The surface covered by this binder is a largely nonpolar stretch of the target, Protein GrpE from Chloroflexota. GrpE proteins are nucleotide exchange factors for Hsp70 chaperones. The target's helices supply Leu66, Leu70, Ala73, Leu77, Ala80, Trp93, Ile97, Ile100 and Leu104, with Val84 and Pro85 in a loop at one edge. Polar groups interrupt this surface: Asp76 and Arg79 beside the nonpolar middle, and Ser107 and Gln111 farther along.

Target sequence: MTEQDKEGENGPDELAITEEENIETLTRKLDATTAKWHRSEADLINYRRRAEQEKEEIGKFANTRLMLSLLPALDDLERAFSAVPDDLAASSWLDGIRLIEQKLRASLEAQGLSEIKALGEPFDPNFHEAVMQGKGEEGMVVEELQKGYKLLDRVIRPARVVVGNGEKQRAKKEE

The binder is a small protein of two helices joined by a loop. In the starting design, helix 1 placed Phe4, Leu8 and Phe11 on nonpolar target residues, while Arg10 and Arg14 formed salt bridges with the target's Asp76. Helix 2 added Tyr38, Leu39, Met43, Met50, Ile53 and Met57.

Starting binder sequence: MSEFRRNLRRFRRRLRRALRQLLRDNAGNGEPSEDVVYLAAVMAETLDGMEIIDAIMDAAEDQ

Backbone model:
Amino acid sequence: MTEQDKEGENGPDELAITEEENIETLTRKLDATTAKWHRSEADLINYRRRAEQEKEEIGKFANTRLMLSLLPALDDLERAFSAVPDDLAASSWLDGIRLIEQKLRASLEAQGLSEIKALGEPFDPNFHEAVMQGKGEEGMVVEELQKGYKLLDRVIRPARVVVGNGEKQRAKKEE
Amino acid sequence: MSEFRRNLRRFRRRLRRALRQLLRDNAGNGEPSEDVVYLAAVMAETLDGMEIIDAIMDAAEDQ
Repeated sequence: MTEQDKEGENGPDELAITEEENIETLTRKLDATTAKWHRSEADLINYRRRAEQEKEEIGKFANTRLMLSLLPALDDLERAFSAVPDDLAASSWLDGIRLIEQKLRASLEAQGLSEIKALGEPFDPNFHEAVMQGKGEEGMVVEELQKGYKLLDRVIRPARVVVGNGEKQRAKKEE
Repeated sequence: MSEFRRNLRRFRRRLRRALRQLLRDNAGNGEPSEDVVYLAAVMAETLDGMEIIDAIMDAAEDQ
């Protein structure tokens, strides 16, 4: 208790701290300081992780805007192929255009762009936008009016479709 | 001019516009990313190929 007379250097006017109590107090300070350093190190690691995640998200946004700006061009290219006259269907320069299209689509796919499956699928409002109904199996996509696209797993444009109304897919009953 | 060729020319116009916007959006500081360089090269190559084929089709129509 009266730690001071043992040491000879400590005065009696404060609670004298023995060498063991000084070591214990310094050890607690060291432990607390070490804990602060570990928390600071963890905070830095978490900050770097968040900054890397934010950088990746900014990159995804930039690709999304670019891909969105390309979709009207891809639509025009598809419209061109649907309008190929029969007398040009076998021409060698049409093969060249198809090769260019294939390379463009493969390059965009490598960047994460993919088509949404629509024709012949059940209608799904997460992937498809129904713009009208037509003859065909009820609840099924019977025609694709505009291709939809995903960037990675994110729908950036739904497919615009015609959904069946149940009239044409019914079994023949009277004959 | 056929509907096929009109659609191809619209495709080129829109692709060229997209390329110009990509380059403008990346005219900031520092080097562009590898993704930007790759996509710009792909779009430029596509435009060049389509221009050559369009010229061939023009020559064929003139006989």

Every structure and every outcome described here was computed by a model, and none was measured in a laboratory. The starting design served as the first current lead. Each variant was built on the current lead and replaced it only if predicted to be better.

## Variant 1: L39R and I53L

Both swaps fell in helix 2. Leu39 had rested on the target's Leu66 and Gln111, and Ile53 on its Trp93, Gly96 and Ile97. The pair was predicted to impair binding by a large margin, so the starting design remained the current lead. The model could not place the variant reliably, leaving no new contacts to read. Arginine's charge may have suited Leu66 poorly, but the effects of the two swaps cannot be separated.

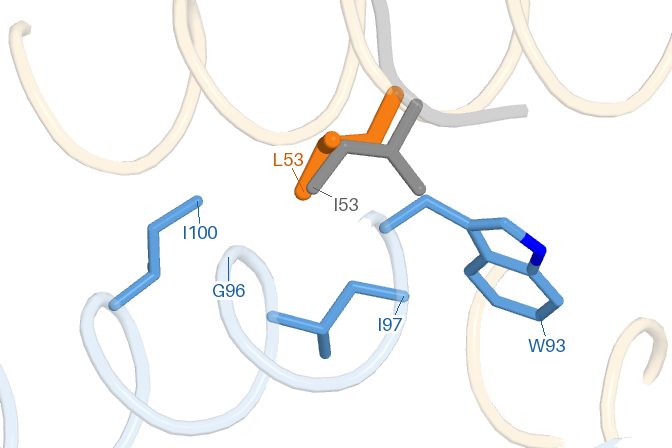
I53L near the target's Trp93, Gly96, Ile97 and Ile100, with the old side chain gray, the new one orange and the target residues blue. These views use one predicted model apiece and draw its polar contacts as dashes; the text counts only contacts that most of the models share.

## Variant 2: R10Q and F11H

These neighbors sat in helix 1. Arg10 had paired its positive charge with the target's Asp76, while Phe11 had lain against Ala73, Leu77 and Leu104. Together the swaps underperformed the current lead in silico by a wide margin and were dropped. Again the predicted placement was too uncertain to show contacts. Glutamine has no charge to offer Asp76, and histidine is more polar than phenylalanine; either change could have contributed.

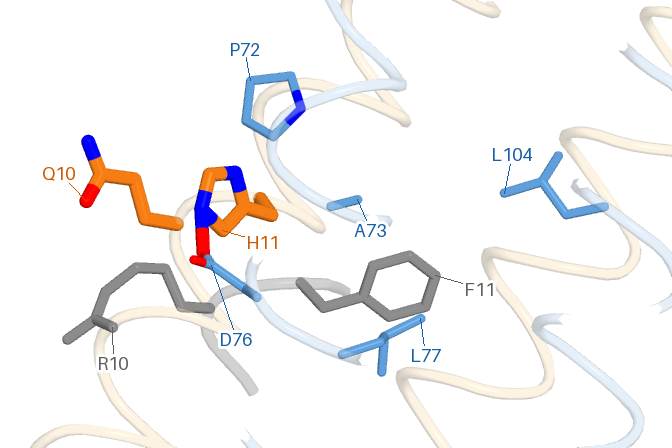
R10Q and F11H near the target's Pro72, Ala73, Asp76, Leu77 and Leu104.

## Variant 3: F4R

Near the start of helix 1, Phe4 had touched a broad group of target residues: Ala80, Val84, Pro85, Trp93, Leu94 and Ile97. Replacing it with arginine was expected to hurt binding severely, and the current lead stood. No dependable arrangement emerged for Arg4. The likely problem was a charged side chain in place of an aromatic one on a nonpolar patch.

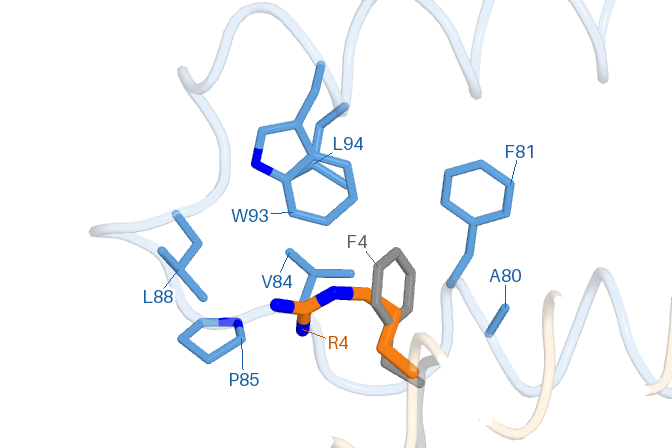
F4R near the target's Ala80, Phe81, Val84, Pro85, Leu88, Trp93 and Leu94.

## Variant 4: N7E and L8K

In helix 1, Asn7 had contacted the target's Arg79 and Ala80, and its neighbor Leu8 had contacted Ala80 and Ile97. This double swap was predicted to impair binding, plainly though not drastically, and was not carried forward. Glu7 gained a salt bridge with the target's Arg79 but also brought its negative charge close to Asp76. Lys8 kept only marginal contact with Ala80 and Ile97, and the binder's Phe4 lost Leu94. A charged lysine probably suited that nonpolar spot less well than leucine, though the swaps were not tested apart here.

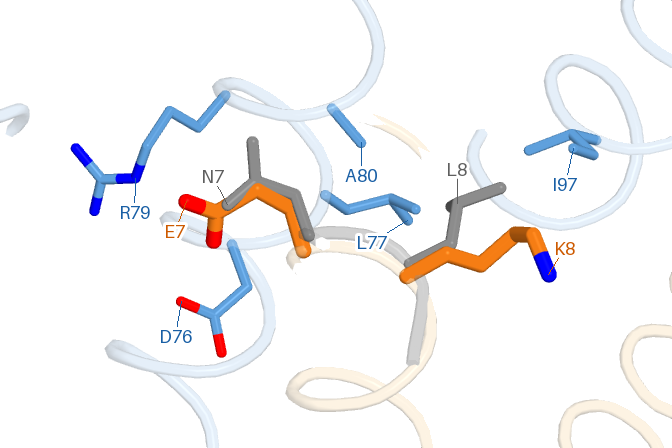
N7E and L8K near the target's Asp76, Leu77, Arg79, Ala80 and Ile97.

## Variant 5: F11M

Here Phe11 in helix 1, which had lain against the target's Ala73, Leu77 and Leu104, became methionine. In silico the variant underperformed the current lead by a large margin, and Phe11 was retained. The model settled on no trustworthy pose, so the contacts of Met11 are unknown. Methionine is also nonpolar, which suggests that the aromatic ring itself mattered.

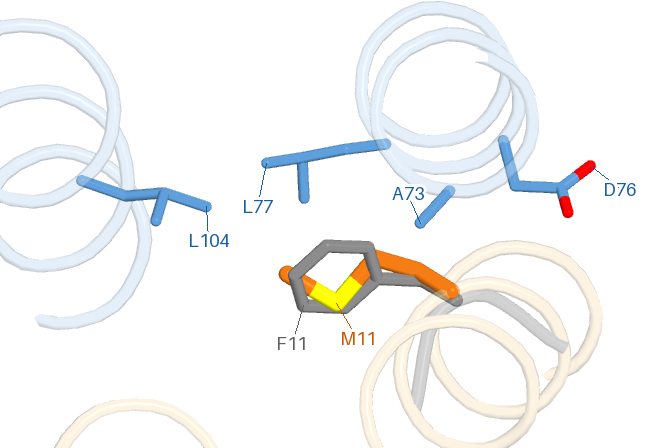
F11M laid onto the earlier design's pose, near the target's Ala73, Asp76, Leu77 and Leu104.

## Variant 6: R10W

Arg10, in helix 1, had both touched the target's Asp76 and formed a salt bridge with it. Tryptophan at this position was predicted to impair binding greatly, leaving the current lead in place. Trp10 still lay against Asp76, but without a charge to pair with it. The binder's Phe4 also lost its contact with Ile97. The missing salt bridge is the simplest likely reason.

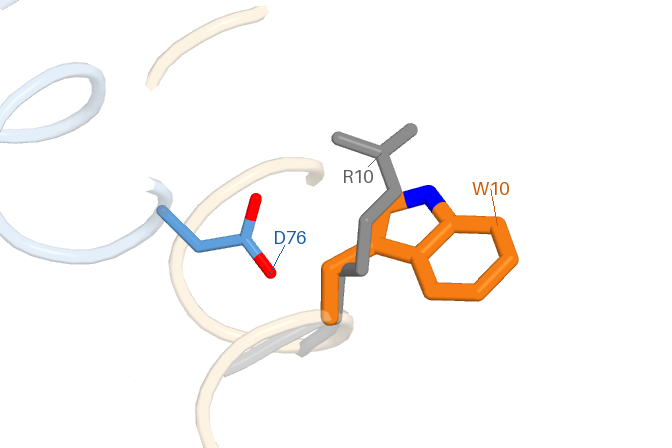
R10W near the target's Asp76.

## Variant 7: R10F

The same helix 1 arginine, with its contact and salt bridge to the target's Asp76, was now exchanged for phenylalanine. This swap was expected to hurt, by a clear but not extreme margin, so Arg10 stayed in the current lead. Phe10 kept touching Asp76, and Met43 of the binder gained the target's Leu70. That extra nonpolar contact apparently did not make up for the lost charge pairing.

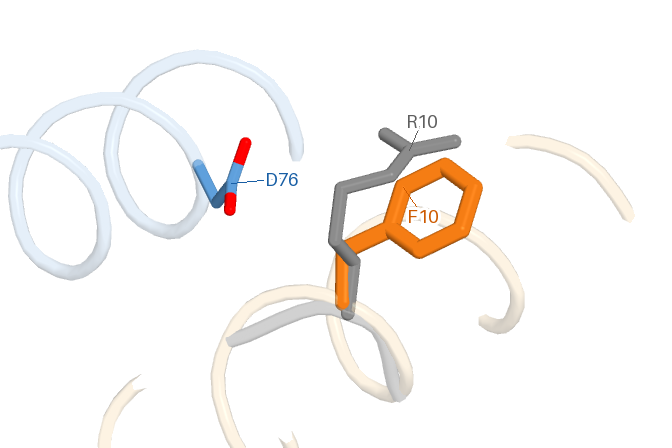
R10F near the target's Asp76.

## Variant 8: Y38L

Tyr38, at the beginning of helix 2, had made a hydrogen bond to the target's Ser107 and had also rested on Ser107 and Gln111. With leucine there, predicted binding fell far below that of the current lead, which was kept. The variant's position on the target could not be modelled with confidence. Leucine's side chain cannot form a hydrogen bond, a probable handicap beside these polar residues.

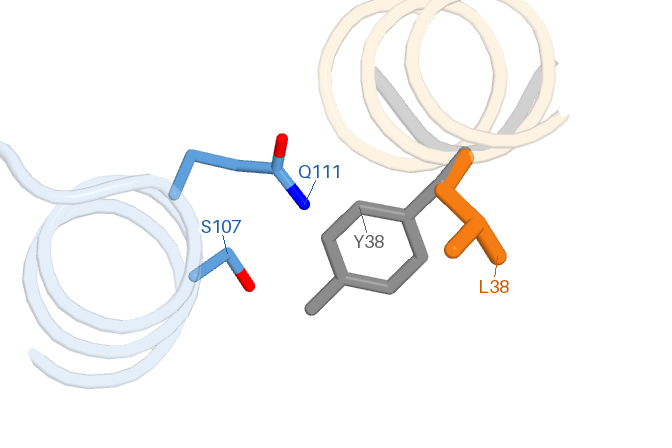
Y38L laid onto the earlier design's pose, near the target's Ser107 and Gln111.

## Variant 9: L8F

Leu8, in helix 1, had touched the target's Ala80 and Ile97. A swap to phenylalanine kept the position nonpolar but made the side chain larger. It was predicted to impair binding plainly, and the current lead did not change. Phe8 still met Ile97 but no longer Ala80. The larger ring may have fitted less well at this spot.

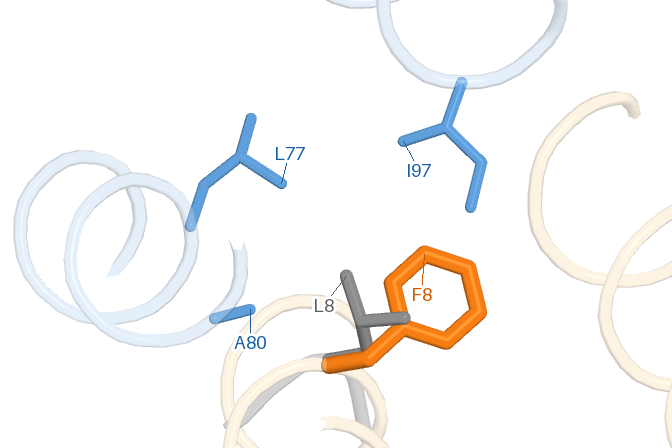
L8F near the target's Leu77, Ala80 and Ile97.

## Variant 10: N7W

Asn7 of helix 1, in contact with the target's Arg79 and Ala80, was replaced by tryptophan. The prediction put this variant about level with the current lead, so the swap was not adopted. Trp7 kept both contacts and added Asp76. Elsewhere on the binder, Asp35 gained Gln111 and Val42 gained Leu104, while Tyr38 lost Gln111. These gains brought no clear predicted benefit, and the contacts do not show why.

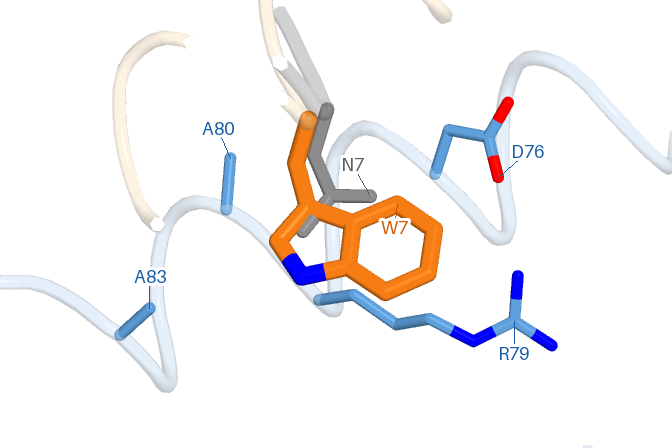
N7W near the target's Asp76, Arg79, Ala80 and Ala83.

## Variant 11: L22M and D35E

Leu22, toward the end of helix 1, had touched the target's Leu66. Asp35, in helix 2, had come only marginally close to Asn63 and Gln111. Making both swaps was expected to hurt binding plainly, and neither was kept. Met22 still touched Leu66, and Glu35 remained as marginal as Asp35 had been. The binder's Phe4 lost Ile97, but the local contacts do not explain the result or assign it to either swap.

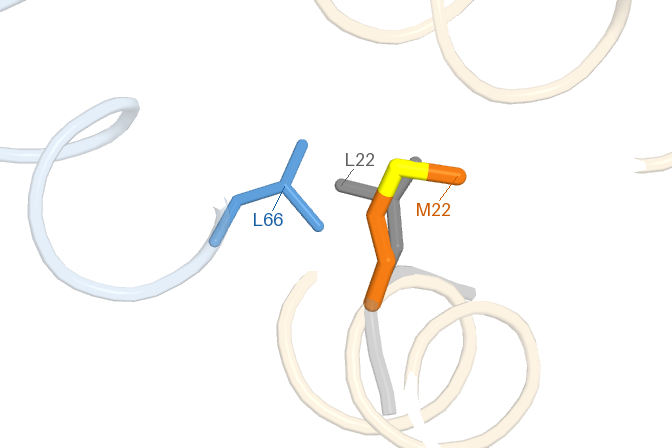
L22M near the target's Leu66.

## Variant 12: N7H

Asn7, still resting on the target's Arg79 and Ala80 in helix 1, was changed to histidine. This variant outperformed the current lead in silico and became the new one, so His7 was carried forward. The listed contacts were the same as before: Arg79 and Ala80. Histidine's aromatic ring may have suited the site, but the contacts alone do not account for the gain.

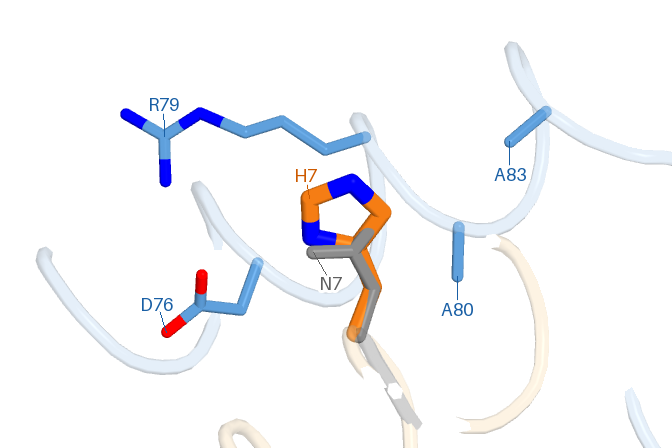
N7H near the target's Asp76, Arg79, Ala80 and Ala83.

## Variant 13: F11V and I53V

Phe11 in helix 1 had covered the target's Ala73, Leu77 and Leu104, while Ile53 in helix 2 had covered Trp93, Gly96 and Ile97. Shortening both side chains was predicted to impair binding severely, and the current lead with His7 remained. Val11 touched Ala73, Asp76 and Leu77 but not Leu104; Val53 kept Trp93 and Ile97 but not Gly96. The binder's Leu15 gained Ala73. Smaller side chains probably covered less of the surface, though this pair does not show which loss mattered more.

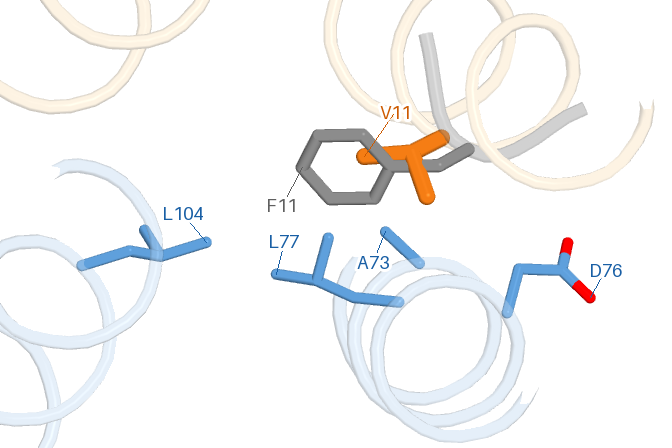
F11V near the target's Ala73, Asp76, Leu77 and Leu104.

## Variant 14: L22S

Leu22, the helix 1 residue resting on the target's Leu66, was replaced by the smaller, polar serine. Predicted binding was essentially unchanged, and the current lead was kept. Ser22 still touched Leu66, and the binder's Leu39 gained Met67. This edge of the interface seemed not to depend strongly on a large nonpolar side chain at position 22.

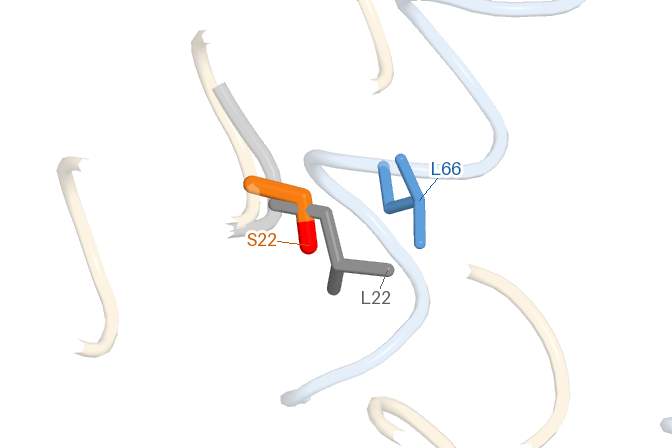
L22S near the target's Leu66.

## Variant 15: M57I

Met57, late in helix 2, had lain against the target's Trp93. Its swap to isoleucine came out level with the current lead, which therefore stayed as it was. Ile57 kept the contact with Trp93, and the binder's Phe4 gained Ala83. Both side chains are nonpolar, which probably explains why the exchange was tolerated.

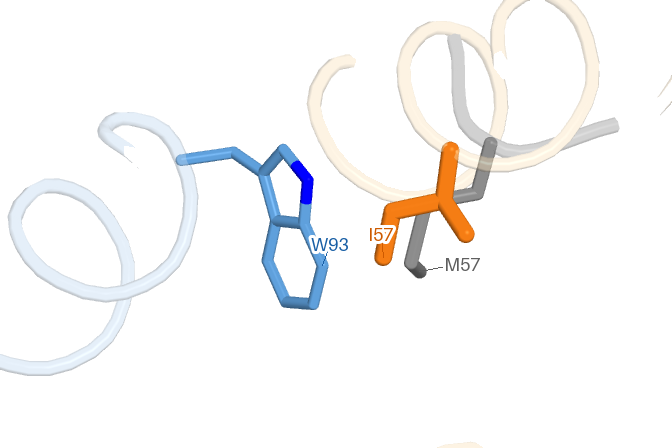
M57I near the target's Trp93.

## Variant 16: F11V

This time valine replaced Phe11 alone, leaving Ile53 intact. The phenylalanine had touched the target's Ala73, Leu77 and Leu104. Even by itself, the swap was expected to hurt binding by a large margin, and it was rejected. Val11 met Asp76 and Leu77 but lost Ala73 and Leu104. The binder's Leu15 picked up Ala73, while Met50 lost Ile97. Valine was probably too small to replace the phenylalanine ring.

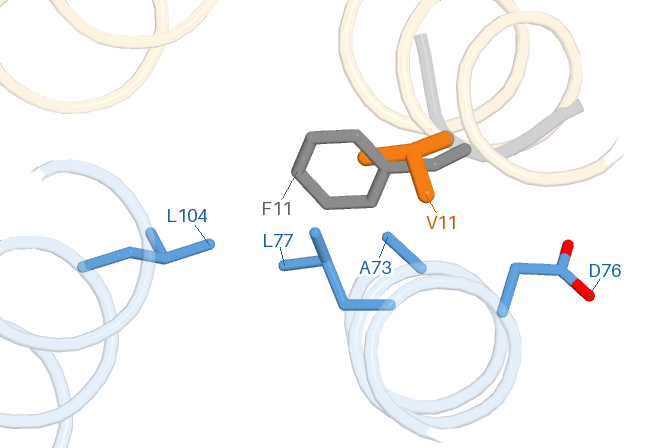
F11V near the target's Ala73, Asp76, Leu77 and Leu104.

## Variant 17: D25E

At the end of helix 1, Asp25 had formed a salt bridge with the target's Arg65. Glutamate, one carbon longer, was predicted to bind about as well, so the current lead kept Asp25. Glu25 preserved the salt bridge. The shared negative charge likely explains the similar result.

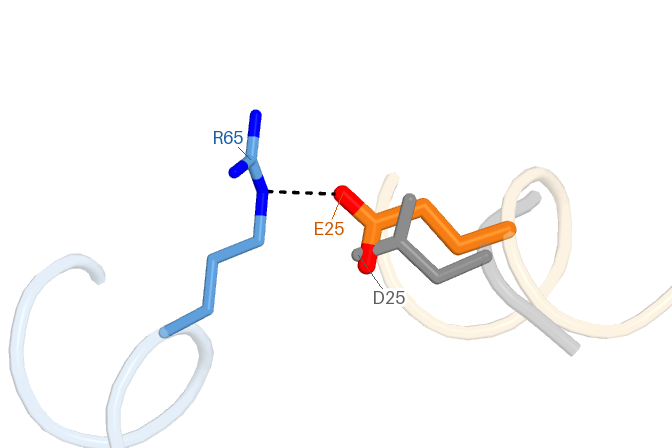
D25E near the target's Arg65.

## Variant 18: G30P and A60E

Gly30 lay in the loop between the helices and Ala60 near the end of helix 2; neither had a steady contact with the target. The combined swaps were predicted to improve binding, and both entered the new current lead alongside His7. Pro30 still made no steady contact, whereas Glu60 formed a hydrogen bond to the target's Trp93. That bond may have helped, but a contribution from Pro30 cannot be excluded.

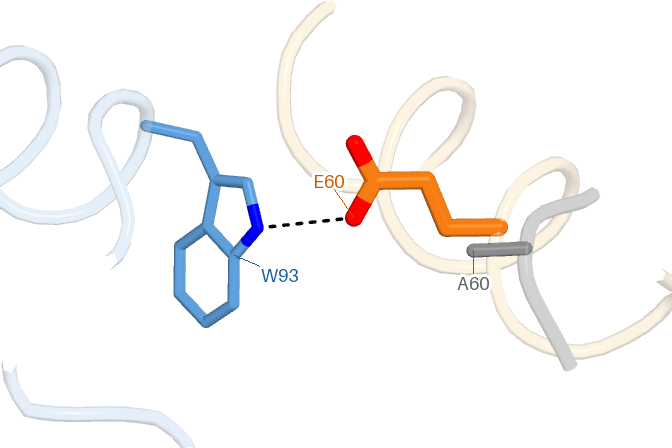
A60E near the target's Trp93.

## Variant 19: R10Q and L39K

Arg10 in helix 1 had held its salt bridge with the target's Asp76, and Leu39 in helix 2 had rested on Leu66 and Gln111. Exchanging both was predicted to impair binding by a wide margin, so the current lead was left unchanged. Gln10 touched Asp76 without a salt bridge. Lys39 kept its earlier contacts and gained a hydrogen bond to Asn63, but the binder's Leu22, Asp35 and Met43 lost contacts with Leu66, Gln111 and Leu70, respectively. Losing the charge pair probably contributed, though the share of each swap is unknown.

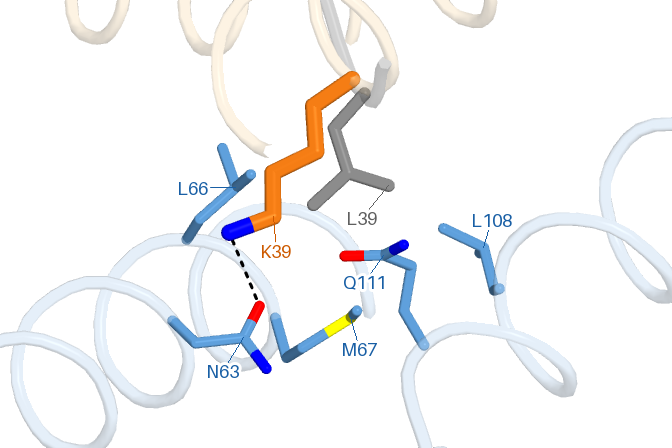
L39K near the target's Asn63, Leu66, Met67, Leu108 and Gln111.

## The final design

The best design overall was variant 18, which carried N7H, G30P and A60E. It was predicted to bind far better than the starting design.

Final binder sequence: MSEFRRHLRRFRRRLRRALRQLLRDNAGNPEPSEDVVYLAAVMAETLDGMEIIDAIMDAEEDQ

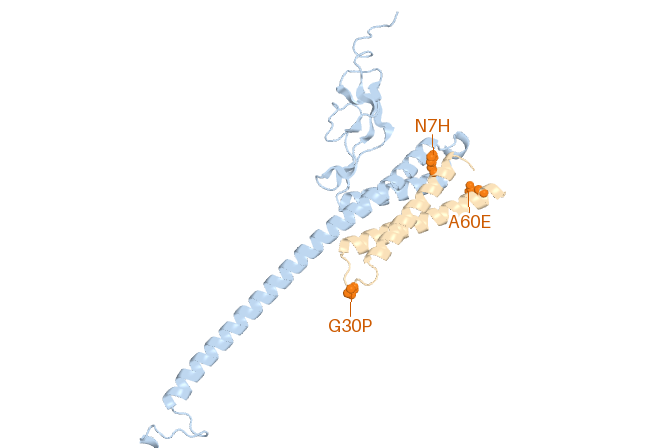
The whole final complex, with the target pale blue, the binder pale orange, and the side chains that differ from the start shown as orange spheres.

## What this target wants from a binder

The predictions favored a nonpolar core with polar partners placed precisely around it. Phe11 was the clearest anchor: methionine and valine alone were each predicted to be far worse against the target's Ala73, Leu77 and Leu104. Phe4 appeared similarly important beside Val84, Trp93 and Leu94, where arginine fared very poorly. At position 8, leucine was favored over the larger phenylalanine; lysine also did poorly, but only alongside N7E.

Position 10 called for a positive charge facing the target's Asp76. Tryptophan and phenylalanine touched Asp76 yet lost the salt bridge and were predicted to be worse, and glutamine appeared only in poor pairs. Tyrosine at position 38 was favored over leucine near Ser107 and Gln111.

Other positions were more forgiving. Position 7 favored histidine, with tryptophan about equal to asparagine. Serine at 22, isoleucine at 57 and glutamate at 25 each changed little, the last while keeping its charge pair with Arg65. Positions 39 and 53 were altered only in combinations, so keeping leucine and isoleucine there is a cautious choice, not an isolated lesson. Pro30 and Glu60 were favored together, with their separate value unresolved.

What the predictions advised against was placing charge on the nonpolar patch around Trp93, trimming Phe11, or giving up the charge pair with Asp76 for extra nonpolar contact. They also showed that adding contacts did not reliably improve a design.